Side-chain choices for an antibody Fv against a YCII-related domain-containing protein

This site on a YCII-related domain-containing protein mixes acidic side chains, arginines and nonpolar patches across a largely helical surface. A binder has to cover it while compensating any charge it takes out of water. All structures and binding outcomes here were predicted by computer, and none was measured.

Target sequence: MKNIFIAVLTYKKSLEEVSKFRPEHLDFLETYYKSGKFIVSGRQTPPEGGIIIANNVTREELESILKEDPFYKNELADFKILEFTPAKYAEEFEKFVK

Starting Fv: VH: EVQLVQSGAEVKKPGESLKISCKGSGYDFENFYIAWVRQMPGKGLEWMGMIDIGMPYARYSPSFQGQVTISADKSITTAYLQWSSLKASDTAMYYCARDSDQMRGGYDYWGQGTLVTVSS VL: DIVMTQTPLSSPVTLGQPASISCRSSQSLLNKLGWTYLSWLQQRPGQPPRLLIYKVSNRFSGVPDRFSGSGAGTDFTLKISRVEAEDVGVYYCMQAKQNPNTFGGGTKVEIK

In silico complex, binder last:
Amino acid sequence: MKNIFIAVLTYKKSLEEVSKFRPEHLDFLETYYKSGKFIVSGRQTPPEGGIIIANNVTREELESILKEDPFYKNELADFKILEFTPAKYAEEFEKFVK
Amino acid sequence: EVQLVQSGAEVKKPGESLKISCKGSGYDFENFYIAWVRQMPGKGLEWMGMIDIGMPYARYSPSFQGQVTISADKSITTAYLQWSSLKASDTAMYYCARDSDQMRGGYDYWGQGTLVTVSS
Amino acid sequence: DIVMTQTPLSSPVTLGQPASISCRSSQSLLNKLGWTYLSWLQQRPGQPPRLLIYKVSNRFSGVPDRFSGSGAGTDFTLKISRVEAEDVGVYYCMQAKQNPNTFGGGTKVEIK
């Protein structure tokens, strides 16, 4: 059973400033989708930040990965990591927890 | 089904203002981009700019910066292209197209086009 | 701005024969993380453009398998393995590596 991580990003700069780095942020995400470490990501509603859901990492590894995010490097968002052990999940989600 | 439906053809005089629209339906409008593309008579495609609906934030080609305004109204799932003062050289077909973070430059759905004619 | 140059400008082809369209960019479209955002569009006479290929070689849903894209860096190719009457139109490459996105000048495919 794999632990699931949730990185909660909270913007601390204007949407204009964040928007300038969004292409590089998306390229960063793609790298970790390709490696199988990121499951899903999206903009919060309301759009005060973003969320990245990950597995196949240790907490320390994820902390290091998130420092590669252009939003981290350019001080555009604060990052908070939540971690949990999946106890109950939809049938289709099983591939991310085993 | 995903659709982009544009406002109808316009016949205008130089110096007049104009705002044309692109209404999206069949998808979660605010999680996508809308780009505007110009095609002058007998010419190729020109990228004018795009708006990230959910921010929102518009960015422009340097060729169109300050010449047009791209905006959106999420409540009616509509994007806009606007001129404050039209020129005869603005005579063209204008398309809107959808893009997404997943596809990046994939422009998978296009509006039918809005013909703008500007003449004295 | 990244300049996209297409050749040929016009490609008359016999029905059932292949067509090949070249697109060259003024700088590499390969970004620092190894991604390339190069698309191919088709515009049939009197119609809006439609997407054929994205990210160099990915065929969009509903696009026939006679269309294929390839290339890397600055050189990209769209191939139509067997041209059909419905393939008449103008084909554009487009880069989305950076702002502004830019199109090639177009290649007209027509039946001779």

HC and LC mark the binder's heavy and light chains, numbered sequentially rather than by an antibody scheme. Residues without a chain label belong to the target. Each trial was built on and compared with the template, meaning the best design up to that point.

Trial 1 combined HC Y33F and LC W35N. The tyrosine in CDR-H1 had hydrogen-bonded to R22, and the tryptophan in CDR-L1 had rested against D27, E30 and K34. The variant's predicted binding fell far below the template's, and no reliable bound structure emerged. A hydroxyl and a broad ring were lost together, so this trial could not separate their effects.

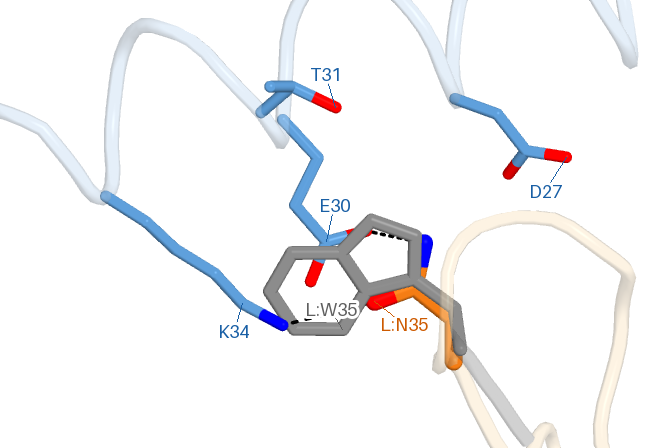
LC W35N near D27, E30, T31 and K34, with the old side chain gray, the new one orange and target residues blue. Here and below, any dashes link polar atoms that lie close in one sampled model; only those that persist from model to model count as bonds in the text.

Trial 2 paired HC D101P with LC Y37S. The CDR-H3 aspartate had formed a salt bridge with R22 and touched L26, while the tyrosine had hydrogen-bonded to D27. The pair was expected to lower affinity sharply. The new geometry was uncertain, but either lost polar contact, or proline's constraint on the loop, could have contributed.

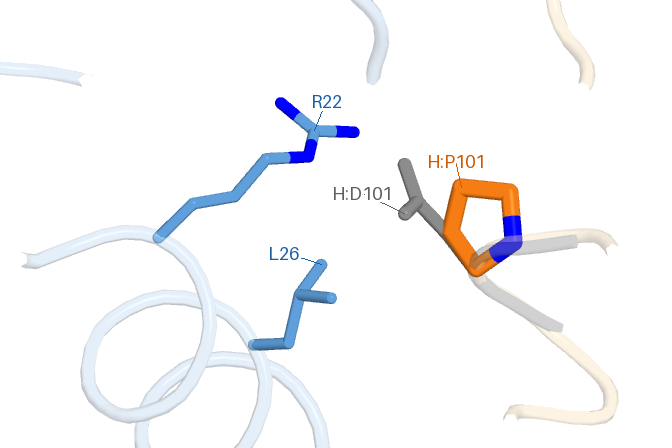
HC D101P beside target R22 and L26.

Trial 3 made HC D52W and HC M55L in CDR-H2. The aspartate had paired with R22 and R43, and the methionine had lain against L15, V18 and R43. Grafting these onto the template greatly loosened its modelled grip, leaving no dependable pose. Placing a bulky neutral ring where an acid had met the arginines was one plausible cause.

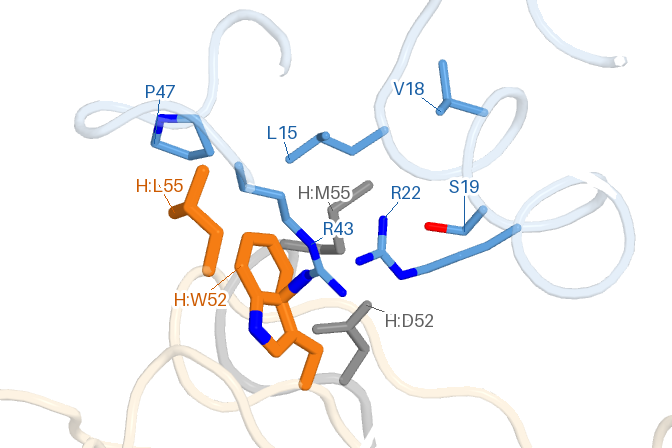
HC D52W and HC M55L with target L15, V18, R22 and R43.

Trial 4 tested HC R59N, at a CDR-H2 arginine that had only grazed P23. The variant underperformed the template in predicted binding and could not be placed with confidence. So faint a contact did not readily explain the loss.

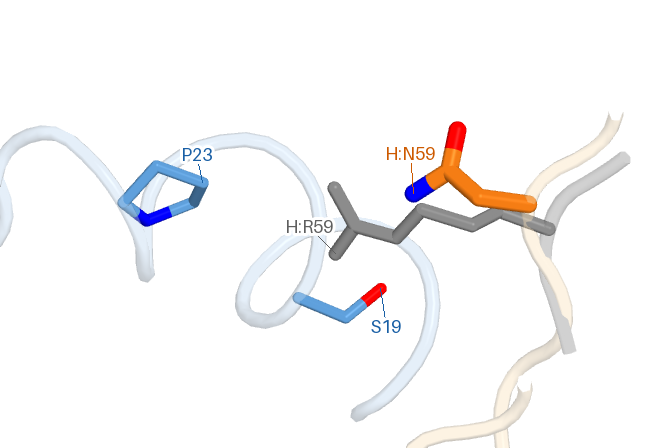
HC R59N near target S19 and P23.

Trial 5 introduced HC M55F and HC D101F, replacing the methionine against L15, V18 and R43 and the aspartate paired with R22. Affinity was expected to drop steeply. No trustworthy complex resulted, though phenylalanine could not have kept the salt bridge, and either ring may have crowded the site.

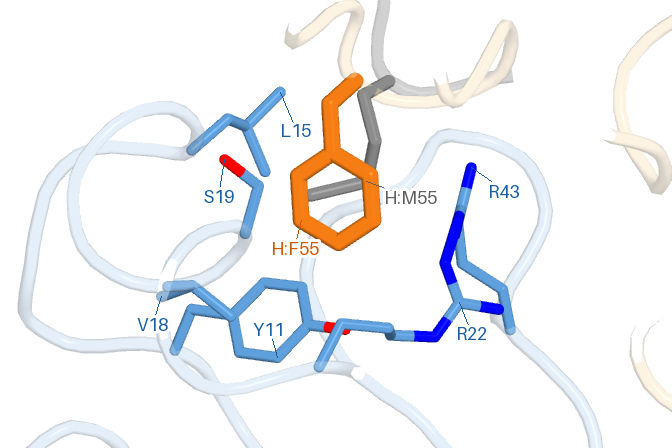
HC M55F among target L15, V18, R22 and R43.

Trial 6 made LC W35N alone, removing the ring that covered D27, E30 and K34. This substitution greatly weakened the template's predicted grip and left the binding mode unresolved. A small polar amide probably made a poor cover for the carbon portions of those side chains, which could have been enough to explain trial 1.

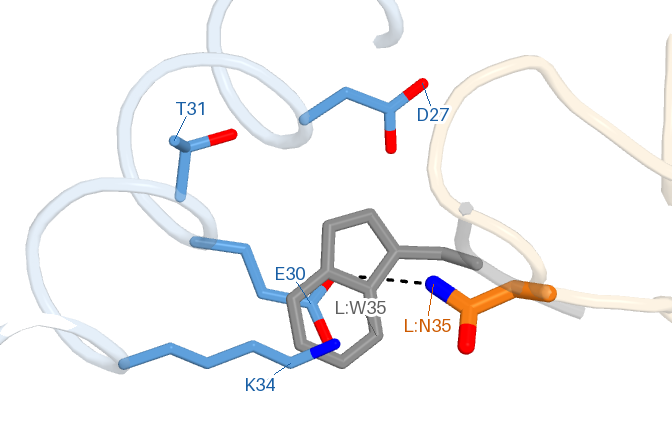
LC W35N facing target D27, E30, T31 and K34.

Trial 7 combined HC Y33L and HC G54W. The tyrosine had hydrogen-bonded to R22, while the CDR-H2 glycine had scarcely reached R43 and P47. In predicted binding the variant far outperformed the template, and it became the new one. HC W54 lay against Y11, R43 and P47, HC L33 made no consistent contact, and HC M55 no longer touched R43. An indole suits aromatic, guanidinium and proline surfaces, so its packing probably outweighed the lost contacts.

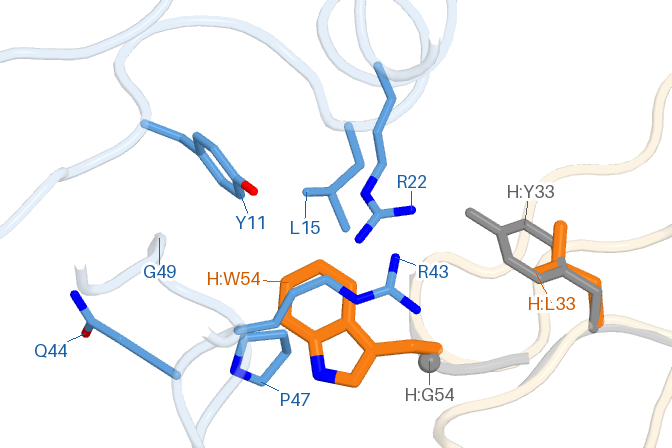
HC G54W and HC Y33L with target Y11, R22, R43 and P47.

Trial 8 tested HC W54S, exchanging the ring against Y11, R43 and P47 for a short polar side chain. It was expected to reduce affinity greatly, and no clear pose was found. Serine presumably could not span that surface, supporting the tryptophan as the main source of the preceding gain.

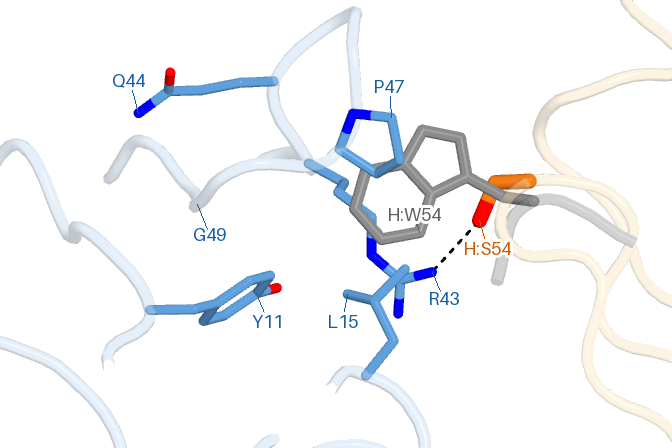
HC W54S beside target Y11, R43, Q44 and P47.

Trial 9 joined HC D52A to LC W35Q. In this template the aspartate had paired with R43, and the tryptophan had covered D27, E30 and K34 while hydrogen-bonding to the D27 backbone. The substitutions left the computed grip far looser and the arrangement uncertain. Lost charge pairing, lost nonpolar cover or both may have been responsible.

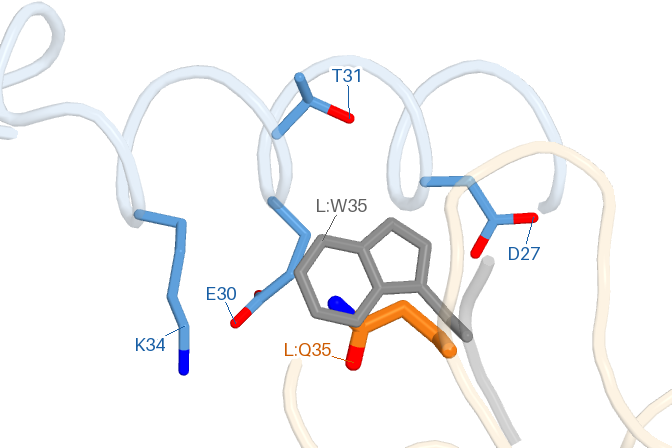
LC W35Q laid onto the earlier design's pose, near target D27, E30 and K34.

Trial 10 made HC M55F and HC D101T. The methionine had touched L15 and S19, and the aspartate R22 and L26. Predicted binding trailed the template's by a wide margin, with no settled structure. Threonine is near aspartate in size but uncharged, so the missing salt bridge was a suspect, as was the rigid phenylalanine.

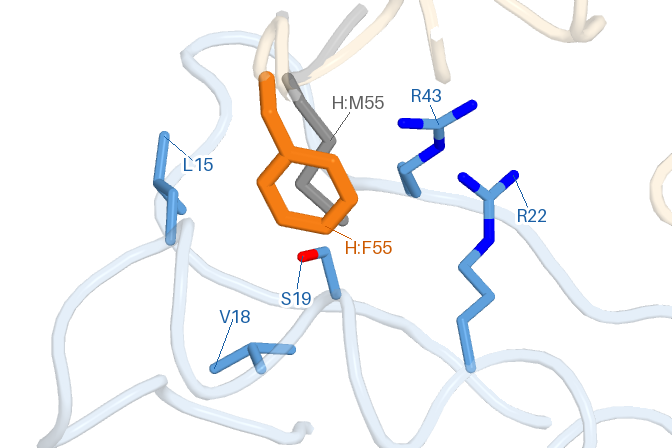
HC M55F near target L15, V18 and S19.

Trial 11 tested HC R104F in CDR-H3. The arginine had formed a salt bridge with D27, leaned on P23 and hydrogen-bonded to that proline's backbone. The substitution was expected to cost a great deal of affinity. Its contacts could not be assigned, but a phenyl ring offers neither positive charge nor a hydrogen-bond donor, which likely mattered here.

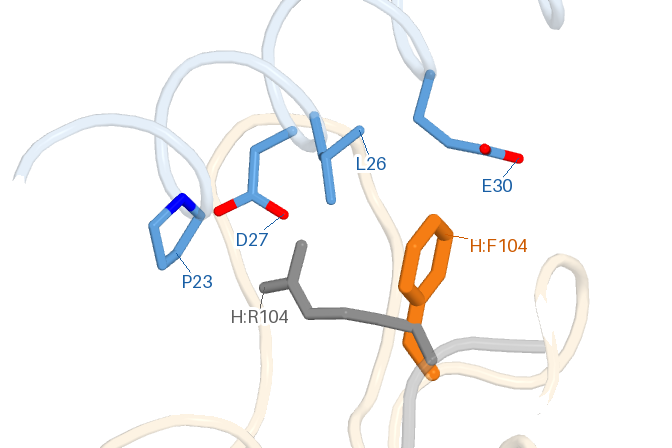
HC R104F laid onto the earlier design's pose, with target P23, L26, D27 and E30.

Trial 12 paired HC Y57T with LC N31Y. The tyrosine had rested on E16 and S19, and the asparagine had hydrogen-bonded to D27. Adding both to the template severely loosened its predicted hold, and the pose was unreliable. Threonine may have been too short at one site, or tyrosine too large at the other.

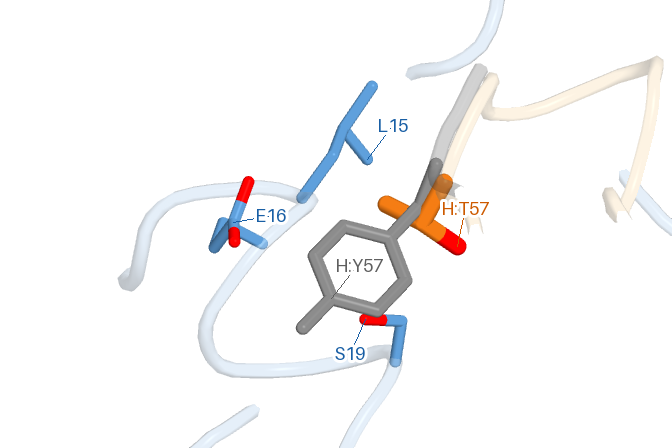
HC Y57T beside target L15, E16 and S19.

Trial 13 combined HC R59Y and HC D101W. The arginine had no persistent contact in this template, whereas the aspartate had engaged R22 and L26. The variant's modelled binding was far poorer than the template's. Without a credible structure, losing the acid beside R22 was a likely but unisolated cause.

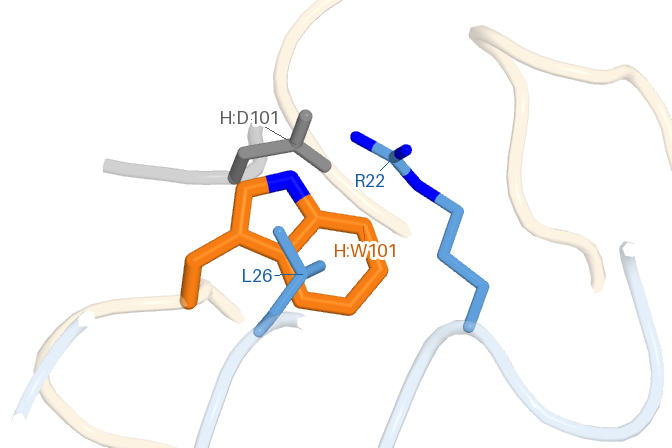
HC D101W next to target R22 and L26.

Trial 14 made HC D101N and LC K55E. The aspartate had paired with R22, and the CDR-L2 lysine, salt-bridged to E30 at the start, by now only brushed it. Affinity was expected to fall a long way, and the complex was poorly defined. Asparagine kept the shape without the charge, while the new glutamate may have repelled E30. Either could have hurt.

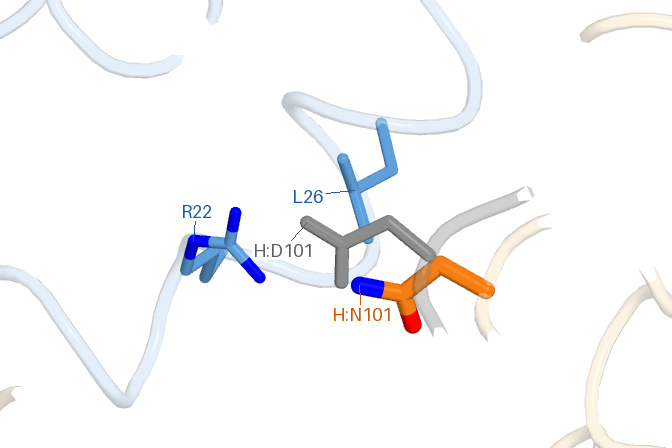
HC D101N laid onto the earlier design's pose, beside target R22 and L26.

Trial 15 introduced HC W54G and LC W35N, removing one ring from Y11, R43 and P47 and another from D27, E30 and K34. Together they greatly slackened the predicted grip and gave no convincing pose. That agreed with trials 6 and 8, where each position appeared to need nonpolar bulk.

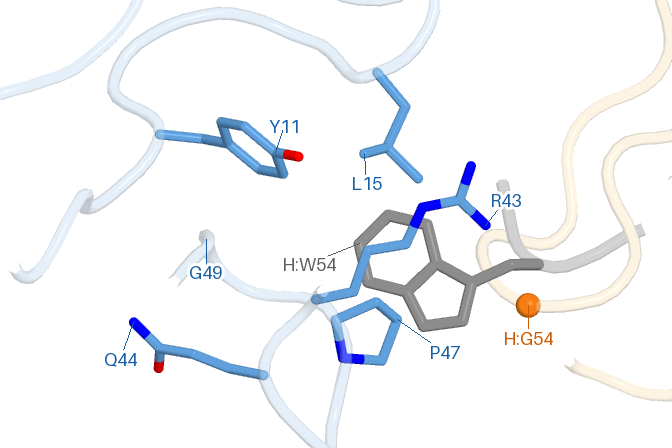
HC W54G with target Y11, R43 and P47.

Trial 16 tested LC L33Y, at a CDR-L1 leucine that had touched D27. The variant surpassed the template in predicted binding and replaced it. The tyrosine contacted E24 and F28 as well as D27, and neighbouring LC K32 gained a salt bridge with E24. The longer aromatic side chain probably covered more of the helix and may have helped position the loop.

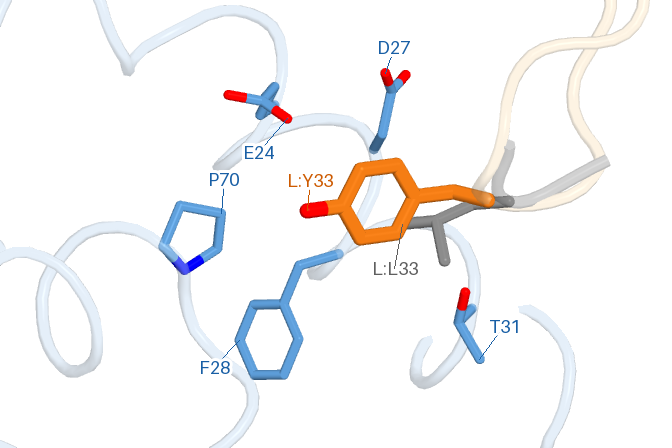
LC L33Y against target E24, D27 and F28.

Trial 17 combined LC W35L and LC N99Y. The tryptophan had covered D27, E30, T31 and K34 and hydrogen-bonded to the D27 backbone, while the CDR-L3 asparagine had made no lasting contact. The pair was expected to raise affinity, and both were carried forward. LC L35 still touched D27 and E30, and LC Y99 met P23. HC R59 also gained a hydrogen bond to the S19 backbone, and LC K32 settled against E24. Leucine may have preserved nonpolar cover that the amides could not, though neither substitution was tested alone.

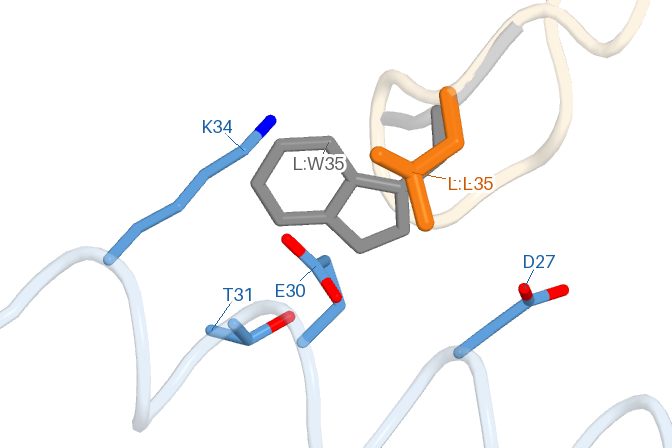
LC W35L near target D27, E30, T31 and K34.

Trial 18 made HC D101F alone, replacing the aspartate that had paired with R22 and touched L26. Grafting it onto the template loosened the modelled grip greatly. The ring lay against R22, L26 and R43, but the salt bridge was gone. Packing apparently could not replace charge here, consistent with every earlier variant at this position.

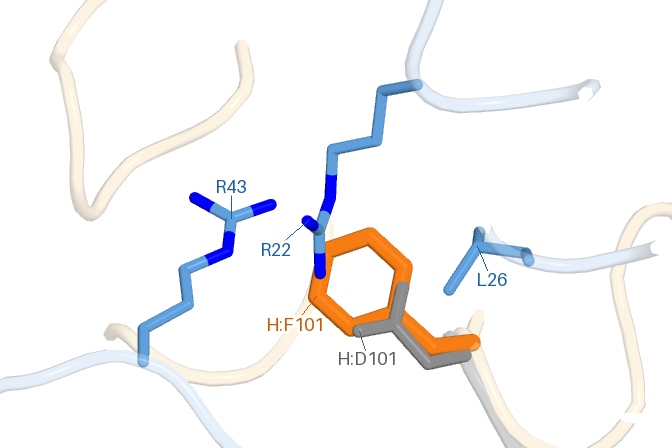
HC D101F among target R22, L26 and R43.

The best design overall came from trial 17, with predicted binding far better than the start. It carried HC Y33L, HC G54W, LC L33Y, LC W35L and LC N99Y. In its modelled complex, HC W54 also hydrogen-bonded to the Q44 backbone, and LC Y33 to E24.

Final Fv: VH: EVQLVQSGAEVKKPGESLKISCKGSGYDFENFLIAWVRQMPGKGLEWMGMIDIWMPYARYSPSFQGQVTISADKSITTAYLQWSSLKASDTAMYYCARDSDQMRGGYDYWGQGTLVTVSS VL: DIVMTQTPLSSPVTLGQPASISCRSSQSLLNKYGLTYLSWLQQRPGQPPRLLIYKVSNRFSGVPDRFSGSGAGTDFTLKISRVEAEDVGVYYCMQAKQYPNTFGGGTKVEIK

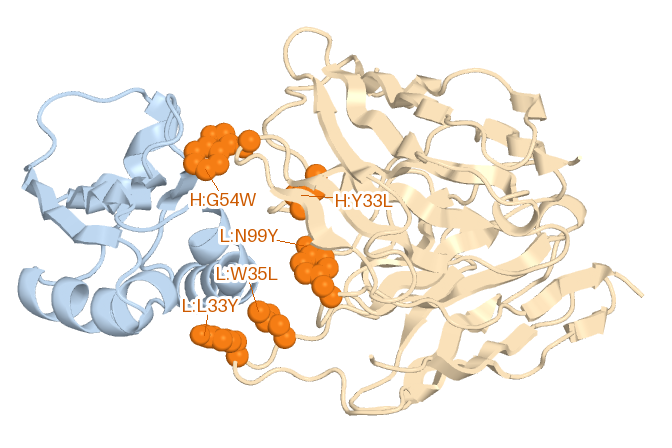
The whole final complex, with the target pale blue, the binder pale orange and side chains that differ from the start as orange spheres.

The predictions favored matched charges with aromatic packing around them. Single substitutions gave the clearest support for an aspartate at HC 101 facing R22, an arginine at HC 104 facing D27, a tryptophan at HC 54 over Y11, R43 and P47, and a tyrosine at LC 33 along E24, D27 and F28. They also favored arginine over asparagine at HC 59. LC 35 suited a sizeable nonpolar side chain, either tryptophan or, alongside LC Y99 against P23, leucine.

Evidence was less direct for keeping HC D52 opposite R43, HC M55 and HC Y57 against the stretch from L15 to S19, and LC N31 and LC Y37 as hydrogen-bond partners for D27, because these changed only in pairs. The changes the predictions most clearly disfavored were trading the CDR-H3 salt bridges for hydrophobic bulk and putting small polar residues at HC 54 or LC 35.